# A minibinder against an OmpH family outer membrane protein

The starting design was a 72-residue minibinder that laid its first helix and first strand against an OmpH family outer membrane protein from Spirochaetota. All structures and outcomes described here were predicted by a model, and none was measured in an experiment.

Target sequence: MKKITAALIFLVSAAFFAGAEQLTRVGVIDLSAIVSSYFKESQAWREVDDMSQQFEAEKQSILNEIDQLEYRKIDARNRGNDNEALRLDNEIFNRKNYLQEFTRIKSSQISKKKDSLLESPTFLAELLTEIQYIAETKGFSLILRSKDPDLLWWNQEVDVTNDVLKRLREKSGKR

Starting binder sequence: SPLEEIFEALLLFVRYLDENEDDGDARFYFIFDPERGTITLVFIFRDPDGNRFVFVFTIDPDGVSAFFVRLN

This is the structural model for those sequences.
Amino acid sequence: MKKITAALIFLVSAAFFAGAEQLTRVGVIDLSAIVSSYFKESQAWREVDDMSQQFEAEKQSILNEIDQLEYRKIDARNRGNDNEALRLDNEIFNRKNYLQEFTRIKSSQISKKKDSLLESPTFLAELLTEIQYIAETKGFSLILRSKDPDLLWWNQEVDVTNDVLKRLREKSGKR
Amino acid sequence: SPLEEIFEALLLFVRYLDENEDDGDARFYFIFDPERGTITLVFIFRDPDGNRFVFVFTIDPDGVSAFFVRLN
Repeated sequence: MKKITAALIFLVSAAFFAGAEQLTRVGVIDLSAIVSSYFKESQAWREVDDMSQQFEAEKQSILNEIDQLEYRKIDARNRGNDNEALRLDNEIFNRKNYLQEFTRIKSSQISKKKDSLLESPTFLAELLTEIQYIAETKGFSLILRSKDPDLLWWNQEVDVTNDVLKRLREKSGKR
Repeated sequence: SPLEEIFEALLLFVRYLDENEDDGDARFYFIFDPERGTITLVFIFRDPDGNRFVFVFTIDPDGVSAFFVRLN
């Protein structure tokens, strides 16, 4: 950690002094796409992705069950079967409570697994280094997220997401 | 250490974006000032309770400094 920290500070500082006086361009980056694409090959990422997919599938299954129960309740009331409508109402209540608790528990589990992905300070240091390199070589003085709602339009040439990701992959794959 | 704080802020910001992709309040700025030899990183996002946070980090030849502000 301390050696990586000192190296990052030095590399960033040296590149800044070498940077030209180009304060004229604004770039955009999708940080979430970089993080997810970089970690796609890891076991921890596959576990998070599997957990997320299972969570969404089960959530949708429970929602569909609730919808079917609601239709059956309406049908029971239309036929005057109040006892069946009450039974279905209780079942809907129980399924909704289960969905709420399932969502809470699974969201917490997925969040904890995502935290374990970022125990790699080498990635974060390399990410900042590569963003700085692209800013220096392409003359950006400001980079903001590409999904910023204040951005109405940008030229693809100022989107540095793939440039940064390519450089990250080159360093991790060839070392 | 300030560098560990940058990593934590980036972690929190990316996690926030993943959980809240349609949130119009999240902001990220990477500001490069070659005359002073500085990078400034700004992360703006909300926690689950709705509190808005601003993390500002400055990286220069002398080190890393951090500034944290809670907004409403």

The binder's first strand paired with the target through backbone hydrogen bonds, from Phe30 to target Ile143 and from Phe32 to target Ser141. The binder's helix set Phe7, Leu10, Leu11, Phe13 and Val14 against a hydrophobic target surface that included Leu31, Val35, Leu118 and Leu124. Binder Arg15, Asp18 and Arg27 added salt bridges.

Each mutant was made from the running best and compared with it. All swaps were in the binder.

## The helix and the start of the first strand

Glu19Thr replaced a helix residue that only grazed target Ser111. The mutant scored about level with the starting design and was not kept. Thr19 found no lasting partner, suggesting that this position contributed little.

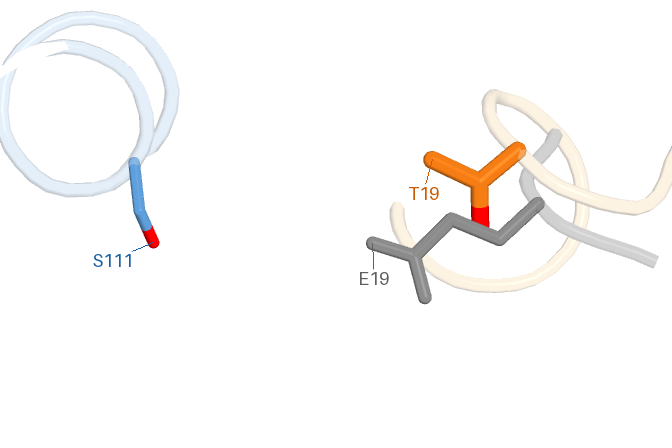
Glu19Thr near target Ser111, with the old side chain in gray, the new one in orange and the target in blue. Here and below, any dashes link polar atoms that lie close in one sampled model; a bond that most other predictions lack is treated as absent in the text.

Phe28Gln changed a first-strand residue whose ring rested on target Ile29 and Leu31. It scored below the running best. The model could no longer place the binder with confidence, probably because a polar amide was a poor substitute for a ring against two aliphatic side chains.

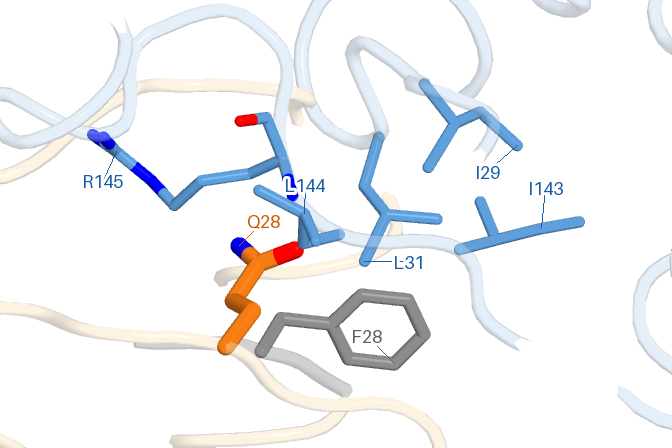
Phe28Gln laid onto the earlier pose, with target Ile29, Leu31 and Ile143 to Arg145.

Next door, Arg27Phe removed an arginine that lay against target Asp148 and Pro149 and formed salt bridges with Asp148 and Asp150. This swap was expected to hurt, and no reliable pose emerged. Phenylalanine offered bulk but no charge to complement the acidic loop, which may explain the loss.

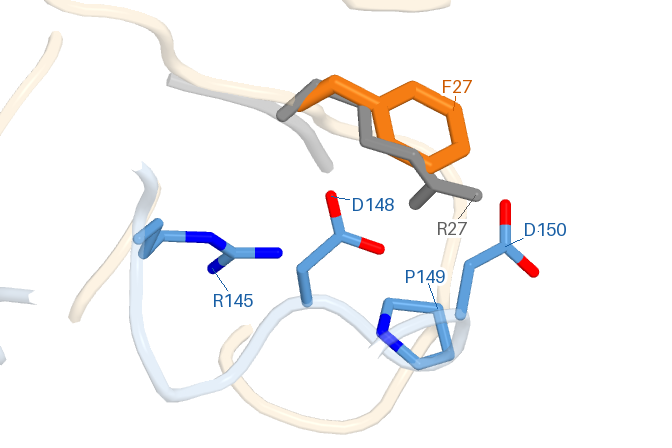
Arg27Phe beside target Arg145, Asp148, Pro149 and Asp150.

One mutant combined Val14Tyr, at a helix position touching target Val35, with Gly37Ile, at a second-strand position without a stable target contact. The pair scored below the running best and left the binding mode uncertain. Tyrosine may have been too large or polar, or isoleucine may have strained a backbone suited to glycine; the two effects were not separated.

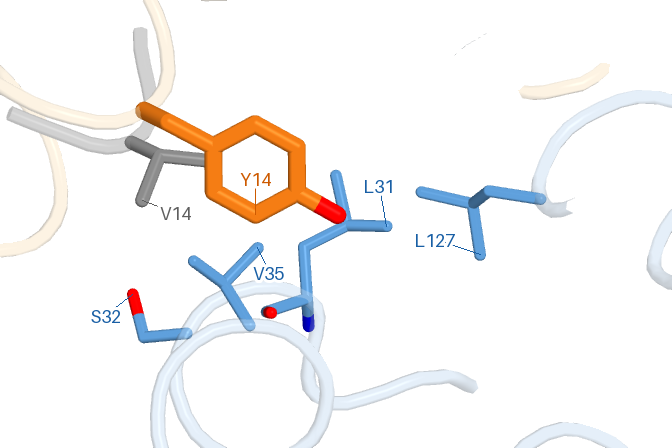
Val14Tyr laid onto the earlier pose, with target Leu31, Ser32, Val35 and Leu127.

## The hydrophobic face across helix and sheet

Leu41Glu put an acid on the second strand, where leucine had leaned on target Leu128. The outcome was essentially unchanged, and the running best stayed. Glu41 hardly reached Leu128, but the binder shifted so that its Phe7 met that residue and its Leu11 met target Glu119, while its Arg27 lost some packing against target Asp148. The new helix contacts may have offset the losses.

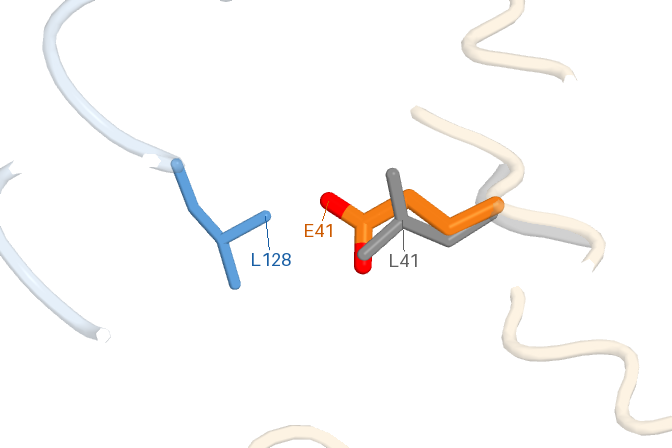
Leu41Glu beside target Leu128.

Phe7Asn was paired with Phe28Gln, exchanging two rings for amides. Phe7, in the helix, had covered target Pro121, Leu124 and Ala125, while Phe28 had covered target Ile29 and Leu31. This mutant scored below the running best and had no dependable placement. Since Phe28Gln had already done the same alone, the cost of losing Phe7 remained unknown.

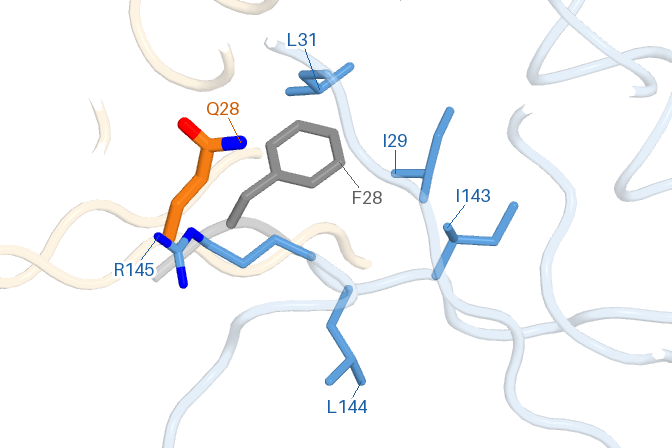
Phe28Gln from the double mutant, laid onto the earlier pose near target Ile29, Leu31 and Ile143 to Arg145.

Phe30Gln came together with Glu35Asp. Phe30 sat against target Ile131, Gln132 and Ile143, whereas Glu35, in a loop, had no regular partner. Together the swaps were expected to hurt, and the model did not settle on a complex. Loss of the ring's hydrophobic packing seemed the likelier cause, although neither swap was tested alone.

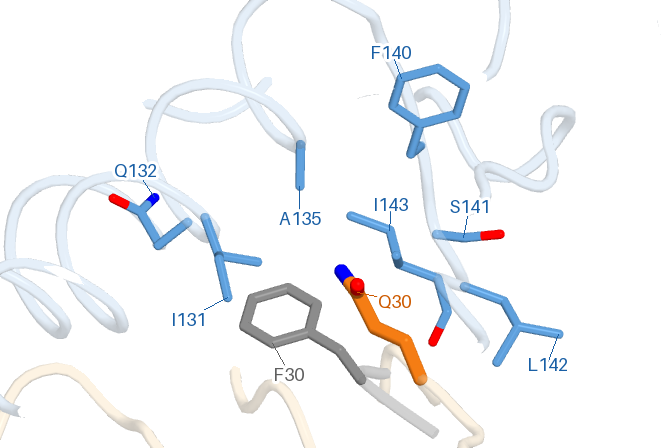
Phe30Gln laid onto the earlier pose, with target Ile131, Gln132, Ala135 and Phe140 to Ile143.

In the helix, Phe13Arg replaced a ring that touched target Leu31. The arginine mutant scored below the running best, with no trustworthy pose. Burying a charge against leucine is costly, a plausible reason for the drop.

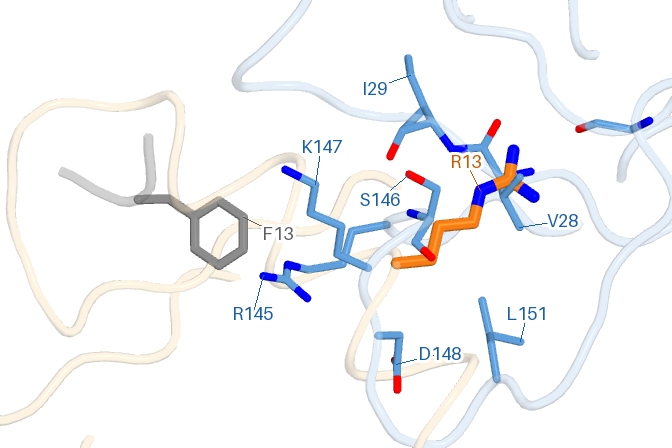
Phe13Arg laid onto the earlier pose, with target residues including Val28, Ile29 and Arg145 to Asp148.

## Around the charged patches

Ala26Asp altered the loop just before the first strand, where alanine brushed target Arg145. It was expected to hurt. The binder's position became uncertain, so no salt bridge could be established despite the opposite charges. The old contact did not explain this, though the loop may have needed a small residue.

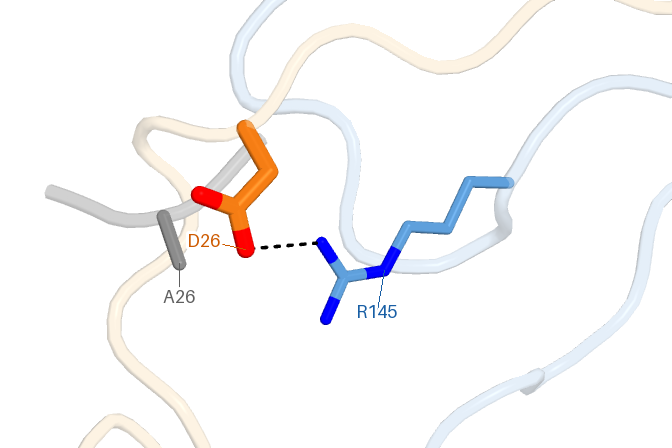
Ala26Asp beside target Arg145.

Arg15Lys exchanged one positive helix residue for another at the salt bridge to target Asp115. It scored on a par with the running best and was not carried forward. Lys15 kept the bridge and also lay against Asp115, and a shift in pose brought binder Phe7 onto target Leu128. Either basic side chain apparently served.

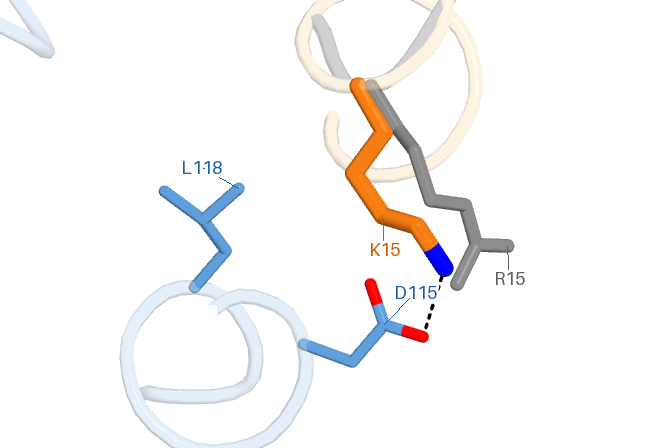
Arg15Lys near target Asp115 and Leu118, with the old binder laid onto the new pose.

Tyr29Phe removed only a hydroxyl from a first-strand ring lying across target Leu142 and Leu144. The mutant scored below the running best and could not be placed reliably. Those hydrophobic contacts did not account for the result; the hydroxyl may have had a polar role near the target's acidic loop.

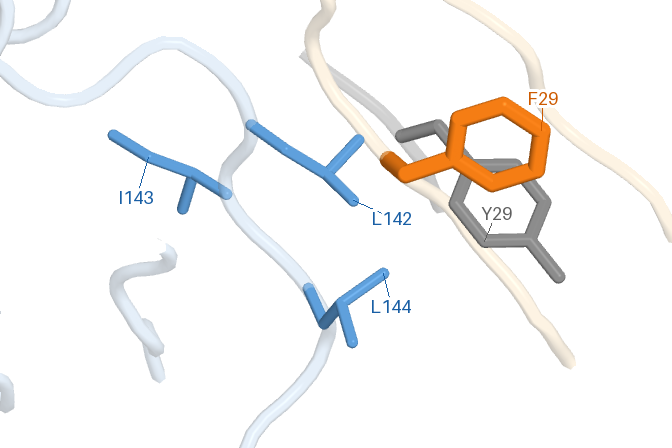
Tyr29Phe with target Leu142, Ile143 and Leu144.

## Along the helix and the paired strand

Glu5Ala changed a helix residue that made no consistent contact with the target. This mutant scored above the starting design and became the running best. Ala5 made no such contact either, but binder Asp22 gained a salt bridge to target Arg145 and packing against Lys147, while approaching the like-charged target Asp30. The benefit was presumably indirect, perhaps through alanine's preference for helices or the reduced negative charge.

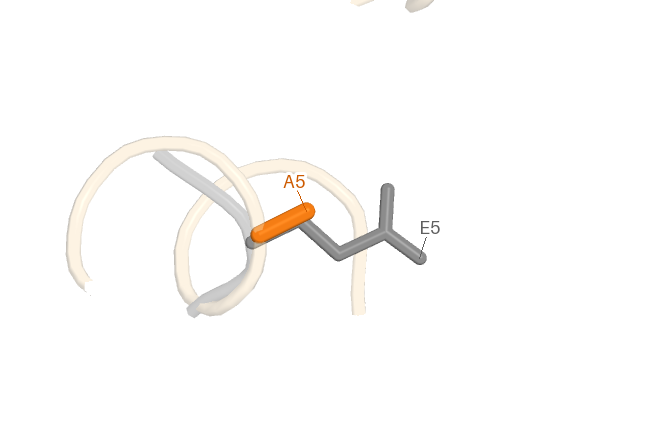
Glu5Ala with the old binder laid onto the new pose and no target residue close enough to draw.

On that background, Arg15Lys was combined with Asp18Met. The old helix residues had formed salt bridges with target Asp115 and Lys114, respectively. The combination was expected to help, and both swaps were kept. In a shifted pose, Met18 rested on target Ser32 and Ser36, while Lys15 only skimmed target Leu118 and Glu119. Binder Phe7 and Leu10 picked up contacts with target Ala125 and Leu128, respectively.

A flexible, uncharged methionine may have let the helix settle more closely. The earlier neutral result for Arg15Lys pointed that way, but it came from a different background, and Asp18Met was never tried alone.

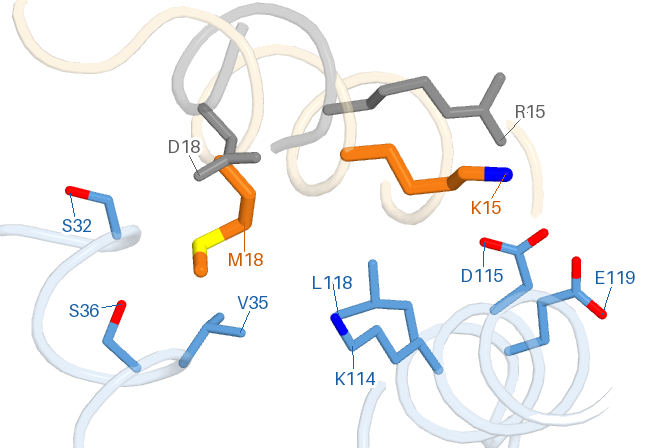
Arg15Lys and Asp18Met with target Ser32, Val35, Ser36, Lys114, Asp115, Leu118 and Glu119.

Val14Leu lengthened the helix side chain that touched target Val35. It scored above the running best and took its place. Leu14 reached both Leu31 and Val35 of the target. Binder Lys15 also met target Asp115 and binder Asp22 met target Ser32, although binder Glu19 now lay near the like charge of Asp115. Leucine probably filled the hydrophobic space more fully than valine, without the bulk or hydroxyl of the tyrosine tried earlier alongside Gly37Ile.

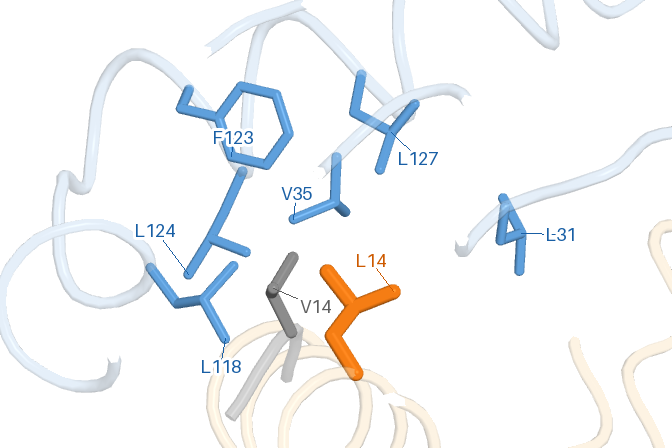
Val14Leu among target Leu31, Val35, Leu118, Phe123, Leu124 and Leu127.

Phe30Leu and Ile31Leu changed neighbours on the first strand. In the running best, Phe30 contacted target Ile131, Gln132 and Ala135, while Ile31 lightly touched target Ser141 and Leu142. The double swap was expected to hurt and was dropped. Leu30 kept the backbone hydrogen bond to target Ile143 but packed only against Ile131. Binder Leu31 settled onto target Leu142, and binder Phe32 lost its contact with target Glu136. Thinner coverage of the target helix was a likely cause, though neither swap could be blamed individually.

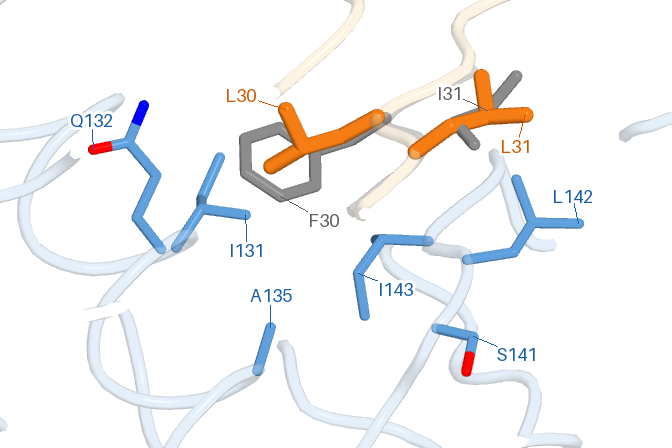
Phe30Leu and Ile31Leu with target Ile131, Gln132, Ala135 and Ser141 to Ile143.

## The whole interface

The best design overall carried Glu5Ala, Val14Leu, Arg15Lys and Asp18Met. It scored far above the start, and its interface was predicted with confidence.

Final binder sequence: SPLEAIFEALLLFLKYLMENEDDGDARFYFIFDPERGTITLVFIFRDPDGNRFVFVFTIDPDGVSAFFVRLN

In this complex, binder Met18 lay against target Val35, and binder Lys15 bridged target Asp115 and Glu119. Binder Tyr29 formed a hydrogen bond with target Asp148, a possible reason its hydroxyl mattered. Binder loop residues Asp22, Asp23 and Ala26 held target Arg145 through backbone hydrogen bonds.

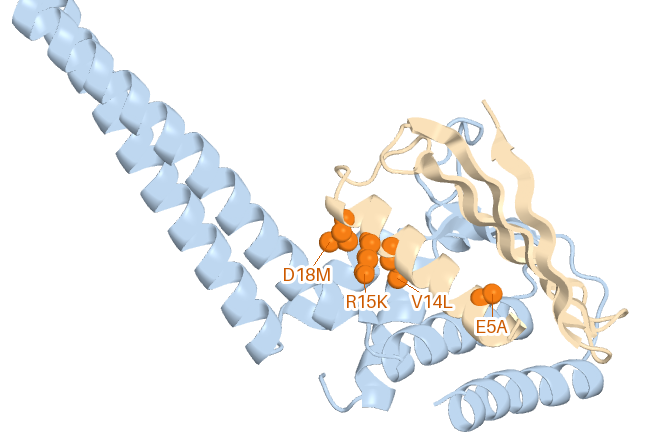
The final complex, with the target in pale blue, the binder in pale orange and side chains that differ from the start as orange spheres.

Against this target, the predictions favored a binder strand paired with target Ser141 and Ile143, carrying a positive Arg27 for the acidic loop, tyrosine at 29, and phenylalanines at 28, 30 and 32, although 32 was never varied. On the binder's helix they favored a hydrophobic face with Phe13 and a medium-sized aliphatic Leu14, supported by Lys15 and Met18 as a pair and by Ala5 away from the contact. Binder positions 19 and 41 each tolerated the one swap tried. The predictions argued against polar or charged replacements for the rings at 13 and 28, an acid at 26, and removal of the charge at 27 or the hydroxyl at 29. Less certainly, since these came only in double mutants, they also disfavored tyrosine at 14 and loss of the ring at 30.